# Tuning a minibinder against FliW

The target is the flagellar assembly factor FliW from Planctomycetota.

Target sequence: MQISTTRFGLVAIDVEDIFLFPHGLIAFEDCRHWVLLADSDNDSLGWLQSVSRGEVALPVISPRRFMPGYQVRVTRGQLLPLELTQFDQAYVLGIVSKNSTELTVNLKAPLVINLDRRLGRQVITTDEQPLALELAVRQAVRRVA

Starting binder: MRRVRVRRLSREELERWLRRHAGSRLRHVRDDPEVDELVFEALAEHGDGTTPEEVVATLARVL

Predicted structure:
Amino acid sequence: MQISTTRFGLVAIDVEDIFLFPHGLIAFEDCRHWVLLADSDNDSLGWLQSVSRGEVALPVISPRRFMPGYQVRVTRGQLLPLELTQFDQAYVLGIVSKNSTELTVNLKAPLVINLDRRLGRQVITTDEQPLALELAVRQAVRRVA
Amino acid sequence: MRRVRVRRLSREELERWLRRHAGSRLRHVRDDPEVDELVFEALAEHGDGTTPEEVVATLARVL
């Protein structure tokens, strides 16, 4: 099938490529079907593209690429919708967004993915790590409030 | 404005991509006094060819 997207034009996908997020995402709770596309020029960058809303595509990265000690601490209840049969099959991604002048990775609400079942959920970590990591273009320096 | 180019990954390519960039390990936290908590530890990952700075530069142009 083909989907029309704002950022990528027409994209050919298979139905088997679609991830179900039963609860959607924060700010996109009505978007439950997503496809993960690889950036052609940057192997570390992915795009989570909504199947239902072609204008919605979220950049995703591994938070560990920018914060090596990153951990996700969650309850078993948060993982139930993922139907995990083995704990080590879970994958974690962070969504990148832009505020007025800076890029940030959402460390408080990462994505957890079960690839075998094509299920995903945005979870809330109780870890005491920073809630967001600023991705400075020129310098990877922290901003202190 | 340059359009961002993407490619669809086969099942095997997607699994490899996820293992390299989003790998995780669940571990039960023994000393949790209140809830059953699970900790995902990121596996050691080896990025190929693309630096965090390149990711930031790409996103700064398109976002």

All structures and binding outcomes here come from computational prediction, not from measurement.

## 1. E37R/A60R

How does E37R/A60R affect recognition of the target? Predicted recognition is essentially the same. On the binder's second strand, Glu37 packs against target Arg73 and hydrogen-bonds to Thr126. Arginine keeps the packing but loses the bond and brings two positive charges together. In the binder's second helix, Arg60 gives up alanine's contact with target Val137. These losses appear tolerable, and the starting design remains the incumbent, the best so far.

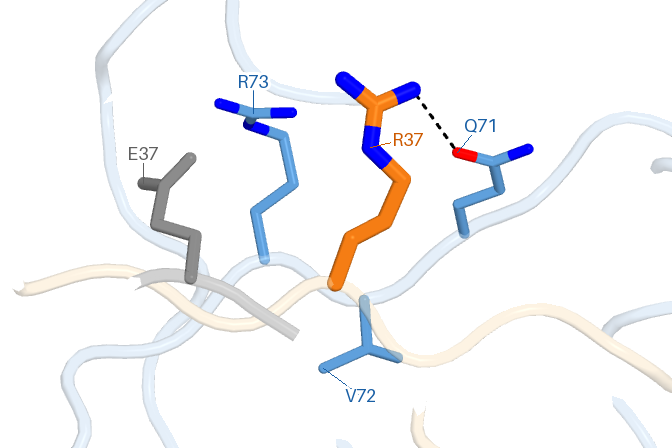
E37R near target Gln71, Val72 and Arg73, with the old binder overlaid on the new pose, the old side chain gray, the new one orange and target residues blue. The close-ups each come from a single predicted structure, whose polar contacts are dashed; the discussion ignores those that don't recur across predictions.

## 2. A60R

Is A60R alone a good or bad idea? Neither, really: modelled binding holds steady. The binder's new arginine rests against target Val141 instead of Val137, so its long aliphatic stem may simply trade one nonpolar contact for another.

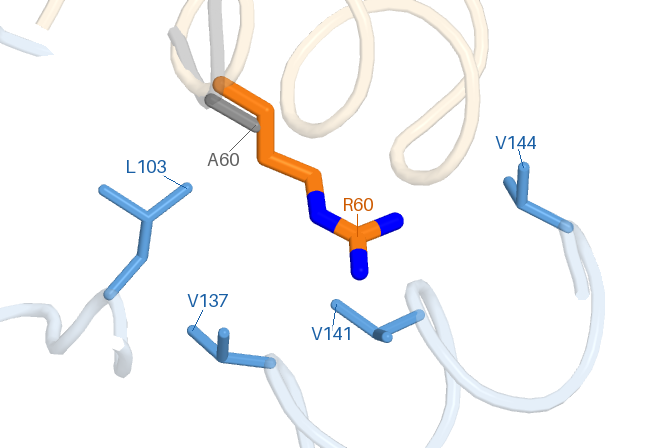
A60R with target Leu103, Val137, Val141 and Val144.

## 3. E54A

Does E54A improve, impair or maintain binding? It is predicted to maintain it. Glu54, in the binder's second helix, only grazes target Asn42, and alanine does likewise. There seems to be little here to lose.

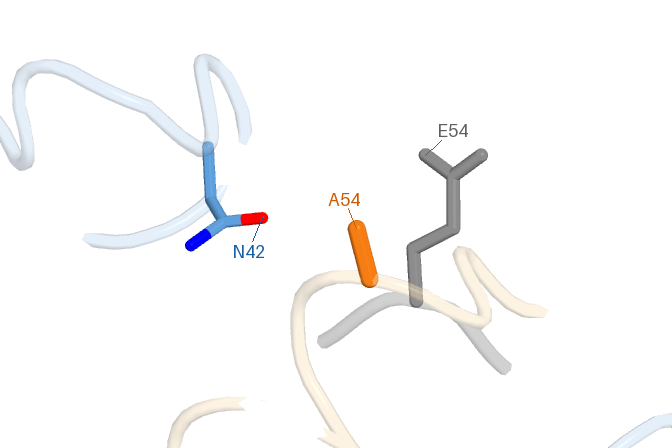
E54A beside target Asn42.

## 4. L43Q

How does L43Q fare against the incumbent? About equally, in the prediction. Binder loop residue Leu43 hydrogen-bonds through its backbone to target Arg64. Glutamine loses that bond and merely brushes target Gln89, suggesting that the bond is dispensable.

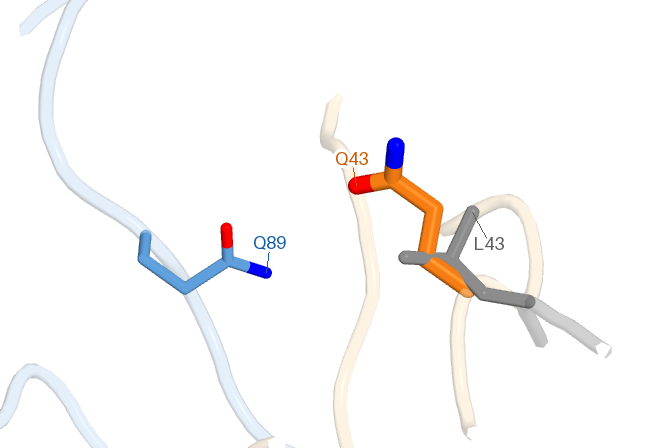
L43Q beside target Gln89.

## 5. E37R/E54A

What should we expect from E37R/E54A? Expect much weaker binding. The variant cannot be placed reliably on the target, so its contacts are unknown. Binder Arg37 might repel target Arg73, but each change was tolerated in an earlier trial, and the old contacts do not explain why this pair does so badly.

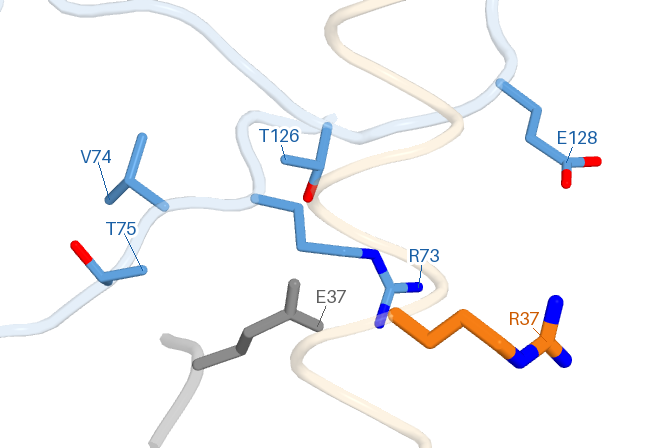
E37R overlaid on the earlier design's pose, near target Arg73, Thr126 and Glu128.

## 6. A42K

Is binding preserved, improved or reduced after A42K? Preserved, by prediction. Ala42 on the binder's second strand sits against target Arg64, which lysine hardly reaches. Nearby contacts rearrange, perhaps in compensation: binder Phe40 now meets that arginine, and the backbone pairing with target Val74 passes from binder Leu38 to Asp36.

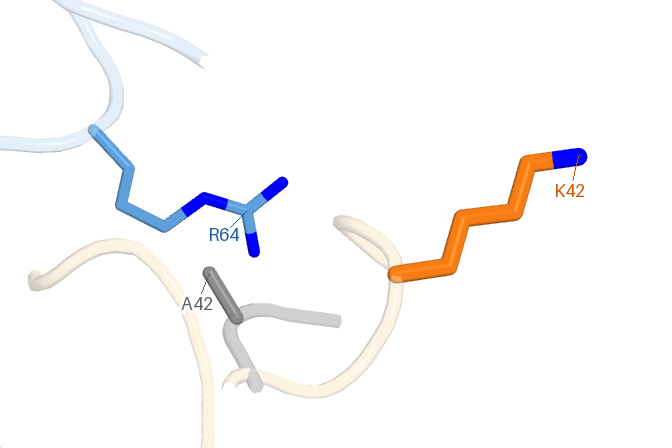
A42K near target Arg64, with the old binder overlaid on the new pose.

## 7. S24Y/G47V

What does S24Y/G47V do to recognition? It looks unchanged in the model. On the binder's first strand, Tyr24 exchanges serine's hydrogen bond to the target Ala90 backbone for packing against Arg64. Binder loop residue 47, previously without a steady partner, now leans on target Arg64 and Arg65. Losses elsewhere, including binder Arg5's salt bridge to target Asp41, may cancel these gains.

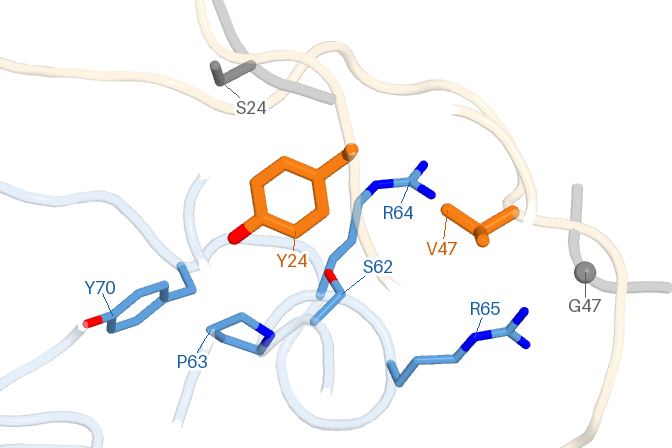
S24Y/G47V near target Ser62, Arg64 and Arg65, with the old binder overlaid on the new pose.

## 8. R8F/D36N

R8F/D36N: good idea or bad? Bad, as predicted binding drops. Both binder loop positions lose salt bridges. Arg8 pairs with target Asp14 and Asp17, whereas phenylalanine lies against Ile13 and Leu37. Binder Asn36 keeps the backbone bond to target Arg76 but lacks aspartate's charge. Lost charge pairing is a plausible cause, though neither change is tested alone.

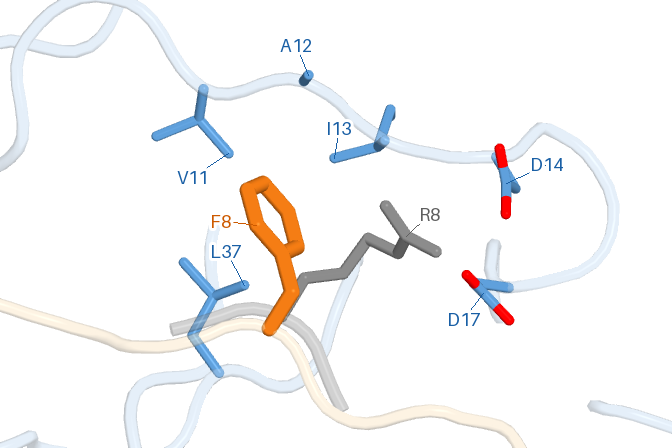
R8F among target Ile13, Asp14, Asp17 and Leu37.

## 9. L63V

Is L63V likely to improve, impair or maintain binding? The prediction is that it maintains it. The binder's terminal leucine touches target Pro59, Lys98 and Leu103, while the shorter valine keeps only Lys98. Full packing at this tip appears unnecessary.

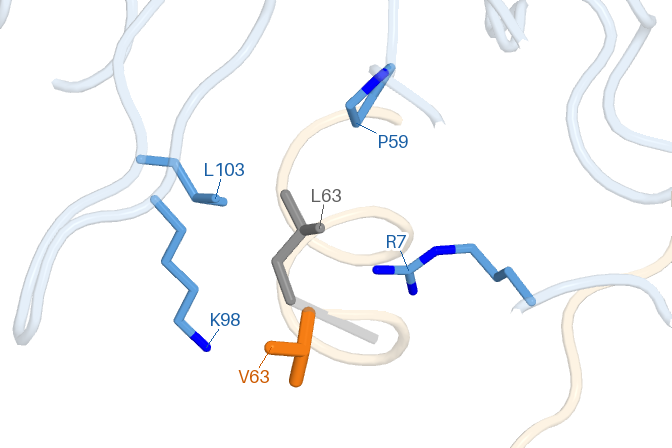
L63V with target Arg7, Pro59, Lys98 and Leu103.

## 10. H28P

How does H28P compare with the incumbent? It is predicted to fare better, and becomes the new incumbent. His28 on the binder's first strand hydrogen-bonds to target Arg76, while proline has no lasting target contact. Elsewhere, binder Pro52 gains packing against target Arg65. The contacts do not readily explain the improvement, but proline's ring restricts the backbone and may favor a shape that suits the target.

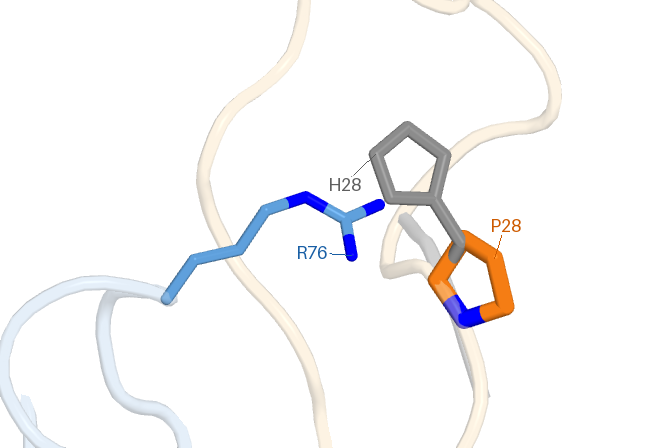
H28P near target Arg76.

## 11. F40L/T50V

What would F40L/T50V do on top of H28P? Expect weaker binding. Phe40, on the binder's second strand, fills a hydrophobic patch of target Val72, Leu79, Ala90, Val92 and Val112. Leucine keeps the backbone bonds but no longer reaches Leu79 or Ala90. In a binder loop, Val50 loses threonine's hydrogen bond and packing with target Asn42, along with a backbone bond to Arg65. The smaller anchor, the missing hydroxyl or both could be responsible.

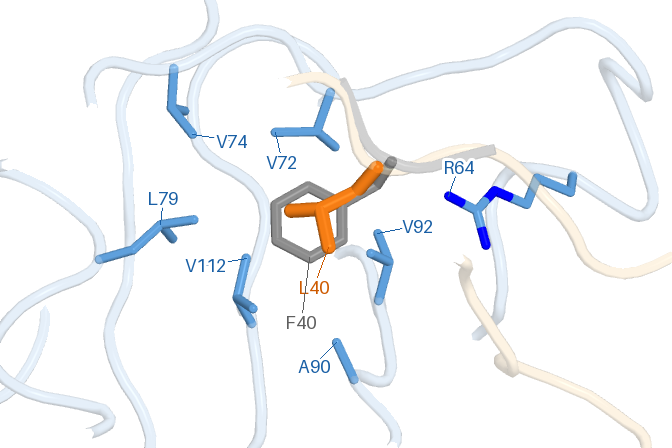
F40L among target Val72, Leu79, Ala90, Val92 and Val112.

## 12. R3K/H21G

Does R3K/H21G leave binding preserved, improved or reduced? Improved, according to the model, and both changes join H28P in the incumbent. Binder loop position 3 has no steady partner before or after. His21, in the first helix, hydrogen-bonds with target Asp43 and Ser62 and touches Ser44, all of which glycine only skims.

Along that helix, binder Glu15 gains a hydrogen bond to target Tyr91, and binder Trp17 and Leu18 gain packing with target Ala38 and Leu93, though contacts with target Leu36 disappear. Removing the histidine may let the helix settle differently, but a contribution from R3K cannot be excluded.

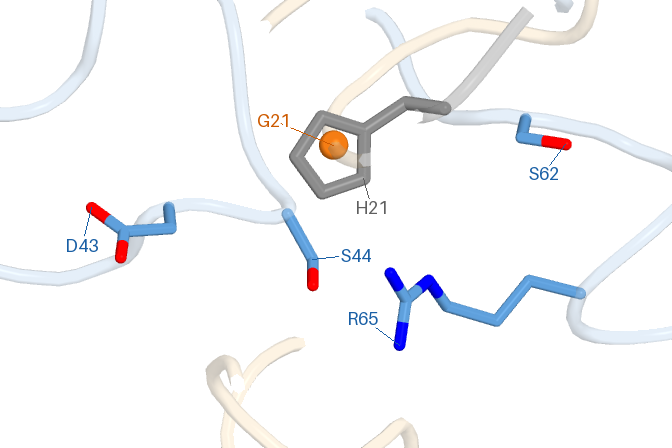
H21G with target Asp43, Ser44, Ser62 and Arg65.

## 13. E15K/V35S

How does recognition respond to E15K/V35S? Computed recognition stays about the same, so neither change is kept. Lys15 in the binder's first helix loses the bond to target Tyr91 but still lies against Leu115, as either side chain's carbon stem can. Binder loop residue 35 bonds to target Arg76 through its backbone, which serine does as well as valine.

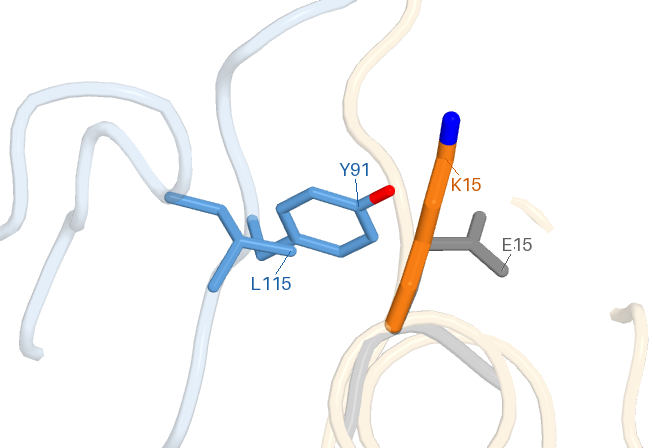
E15K with target Tyr91 and Leu115.

## 14. D31S/D36Y

Is D31S/D36Y a good or bad move? A bad one: predicted binding falls. In the loop between the binder's strands, Ser31 loses aspartate's salt bridge to target Arg76 and its contact with Phe87. Binder Tyr36 packs against target Arg76 and Leu79, and its backbone pairing shifts from Arg76 to Val74. Removing two acids near that arginine may cost more than the added packing returns.

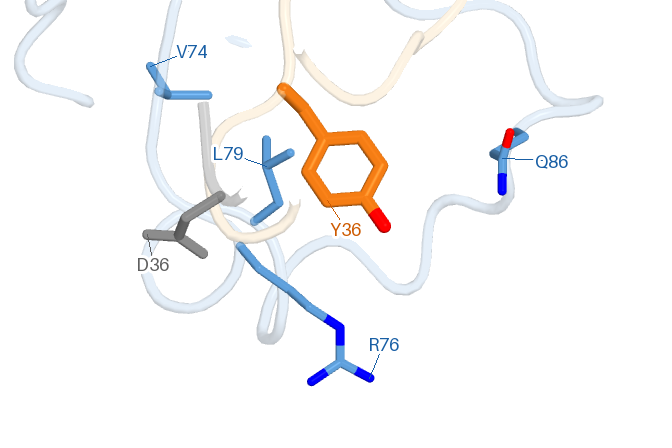
D36Y near target Val74, Arg76 and Leu79, with the old binder overlaid on the new pose.

## 15. V6L/L26K

Will V6L/L26K improve, impair or maintain binding? It is predicted to impair it severely, and no trustworthy pose emerges. In the incumbent, Val6 in the opening loop nestles against target Phe8, Leu37, Ala38 and Trp47. Leu26 on the binder's first strand sits among target Val72, Ala90, Tyr91, Val92 and Val112. Burying a lysine there is probably costly, although the bulkier leucine at position 6 could also crowd its site.

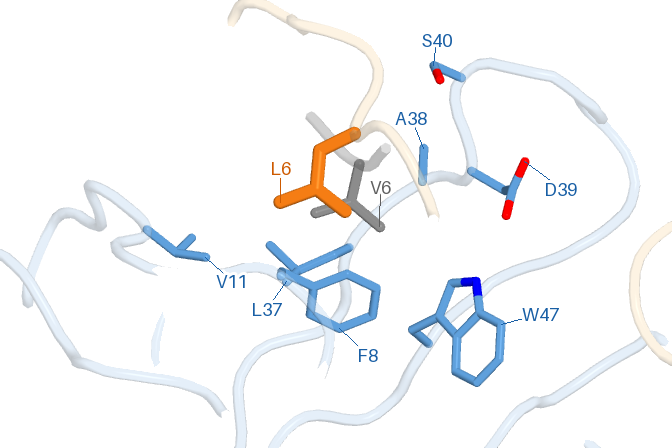
V6L with target Phe8, Leu37, Ala38 and Trp47.

## 16. R5K

How does R5K fare beside the incumbent? About equally, as modelled. This binder loop residue holds target Ser40 through its backbone, and lysine preserves both those hydrogen bonds and the positive charge.

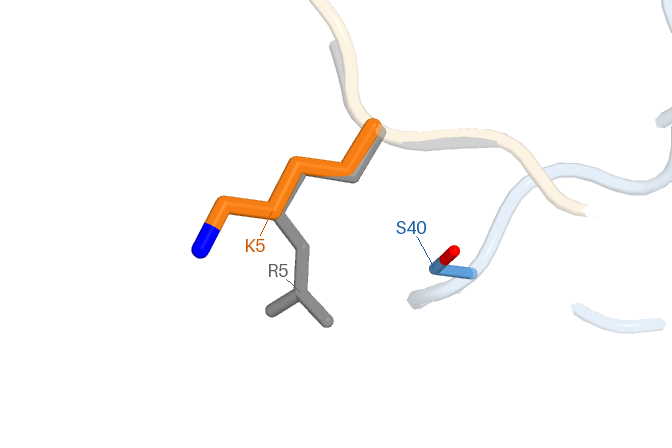
R5K beside target Ser40.

## 17. S24D/A44E

What can we expect of S24D/A44E? Expect binding to weaken. On the binder's first strand, Asp24 keeps serine's bonds to target Ser62 and Val92 and adds contacts with Arg64. In a binder loop, Glu44 loses alanine's packing against that arginine. Binder Glu15 and Leu18 also lose contacts with target Tyr91, Leu93 and Ile113. Those losses may outweigh the local gains, but neither change can be singled out.

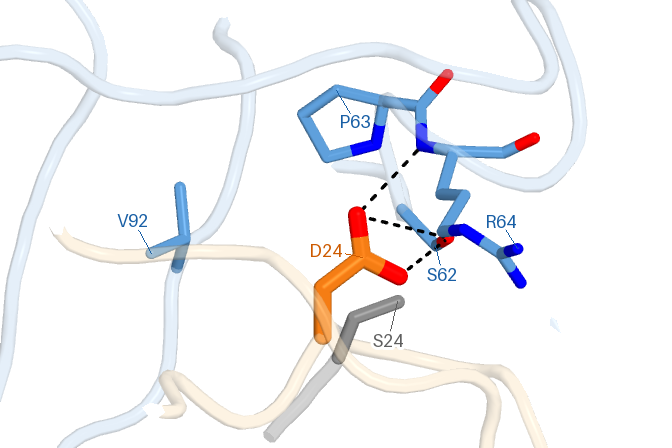
S24D with target Ser62, Pro63, Arg64 and Val92.

## The resulting design

The best design carries R3K/H21G/H28P. It has a confidently modelled interface and is predicted to bind far better than the start.

Final sequence: MRKVRVRRLSREELERWLRRGAGSRLRPVRDDPEVDELVFEALAEHGDGTTPEEVVATLARVL

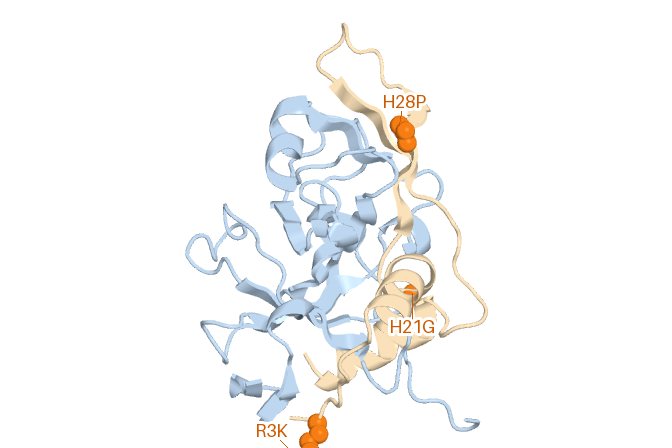
The whole final complex, with the target pale blue, the binder pale orange and the changed side chains as orange spheres.

## What FliW wants from a binder

The predictions favor hydrophobic side chains on FliW's nonpolar patches: binder Val6 against target Phe8 and Trp47, binder Leu26 against target Val72 and Val92, and binder Phe40 against target Leu79 and Phe87. Variants that alter these anchors do worse, though always with a second change present. Binder Leu14, Trp17, Leu18 and Leu59 add further packing that no trial tests directly.

Around these anchors, the models favor backbone pairing from the binder's opening loop and both strands, plus complementary charges: binder Arg8 facing target Asp14 and Asp17, and an acid such as binder Asp31 near target Arg76. They also seem to prefer polar threonine at binder position 50, proline at 28 and possibly glycine at 21, while positions 5, 42, 43, 60 and 63 tolerate the single changes tried.

The predictions argue against putting charge into a hydrophobic patch, shrinking the aromatic anchor or stripping away salt bridges. They also warn against assuming that tolerated changes can be combined, or that an extra contact makes a better design.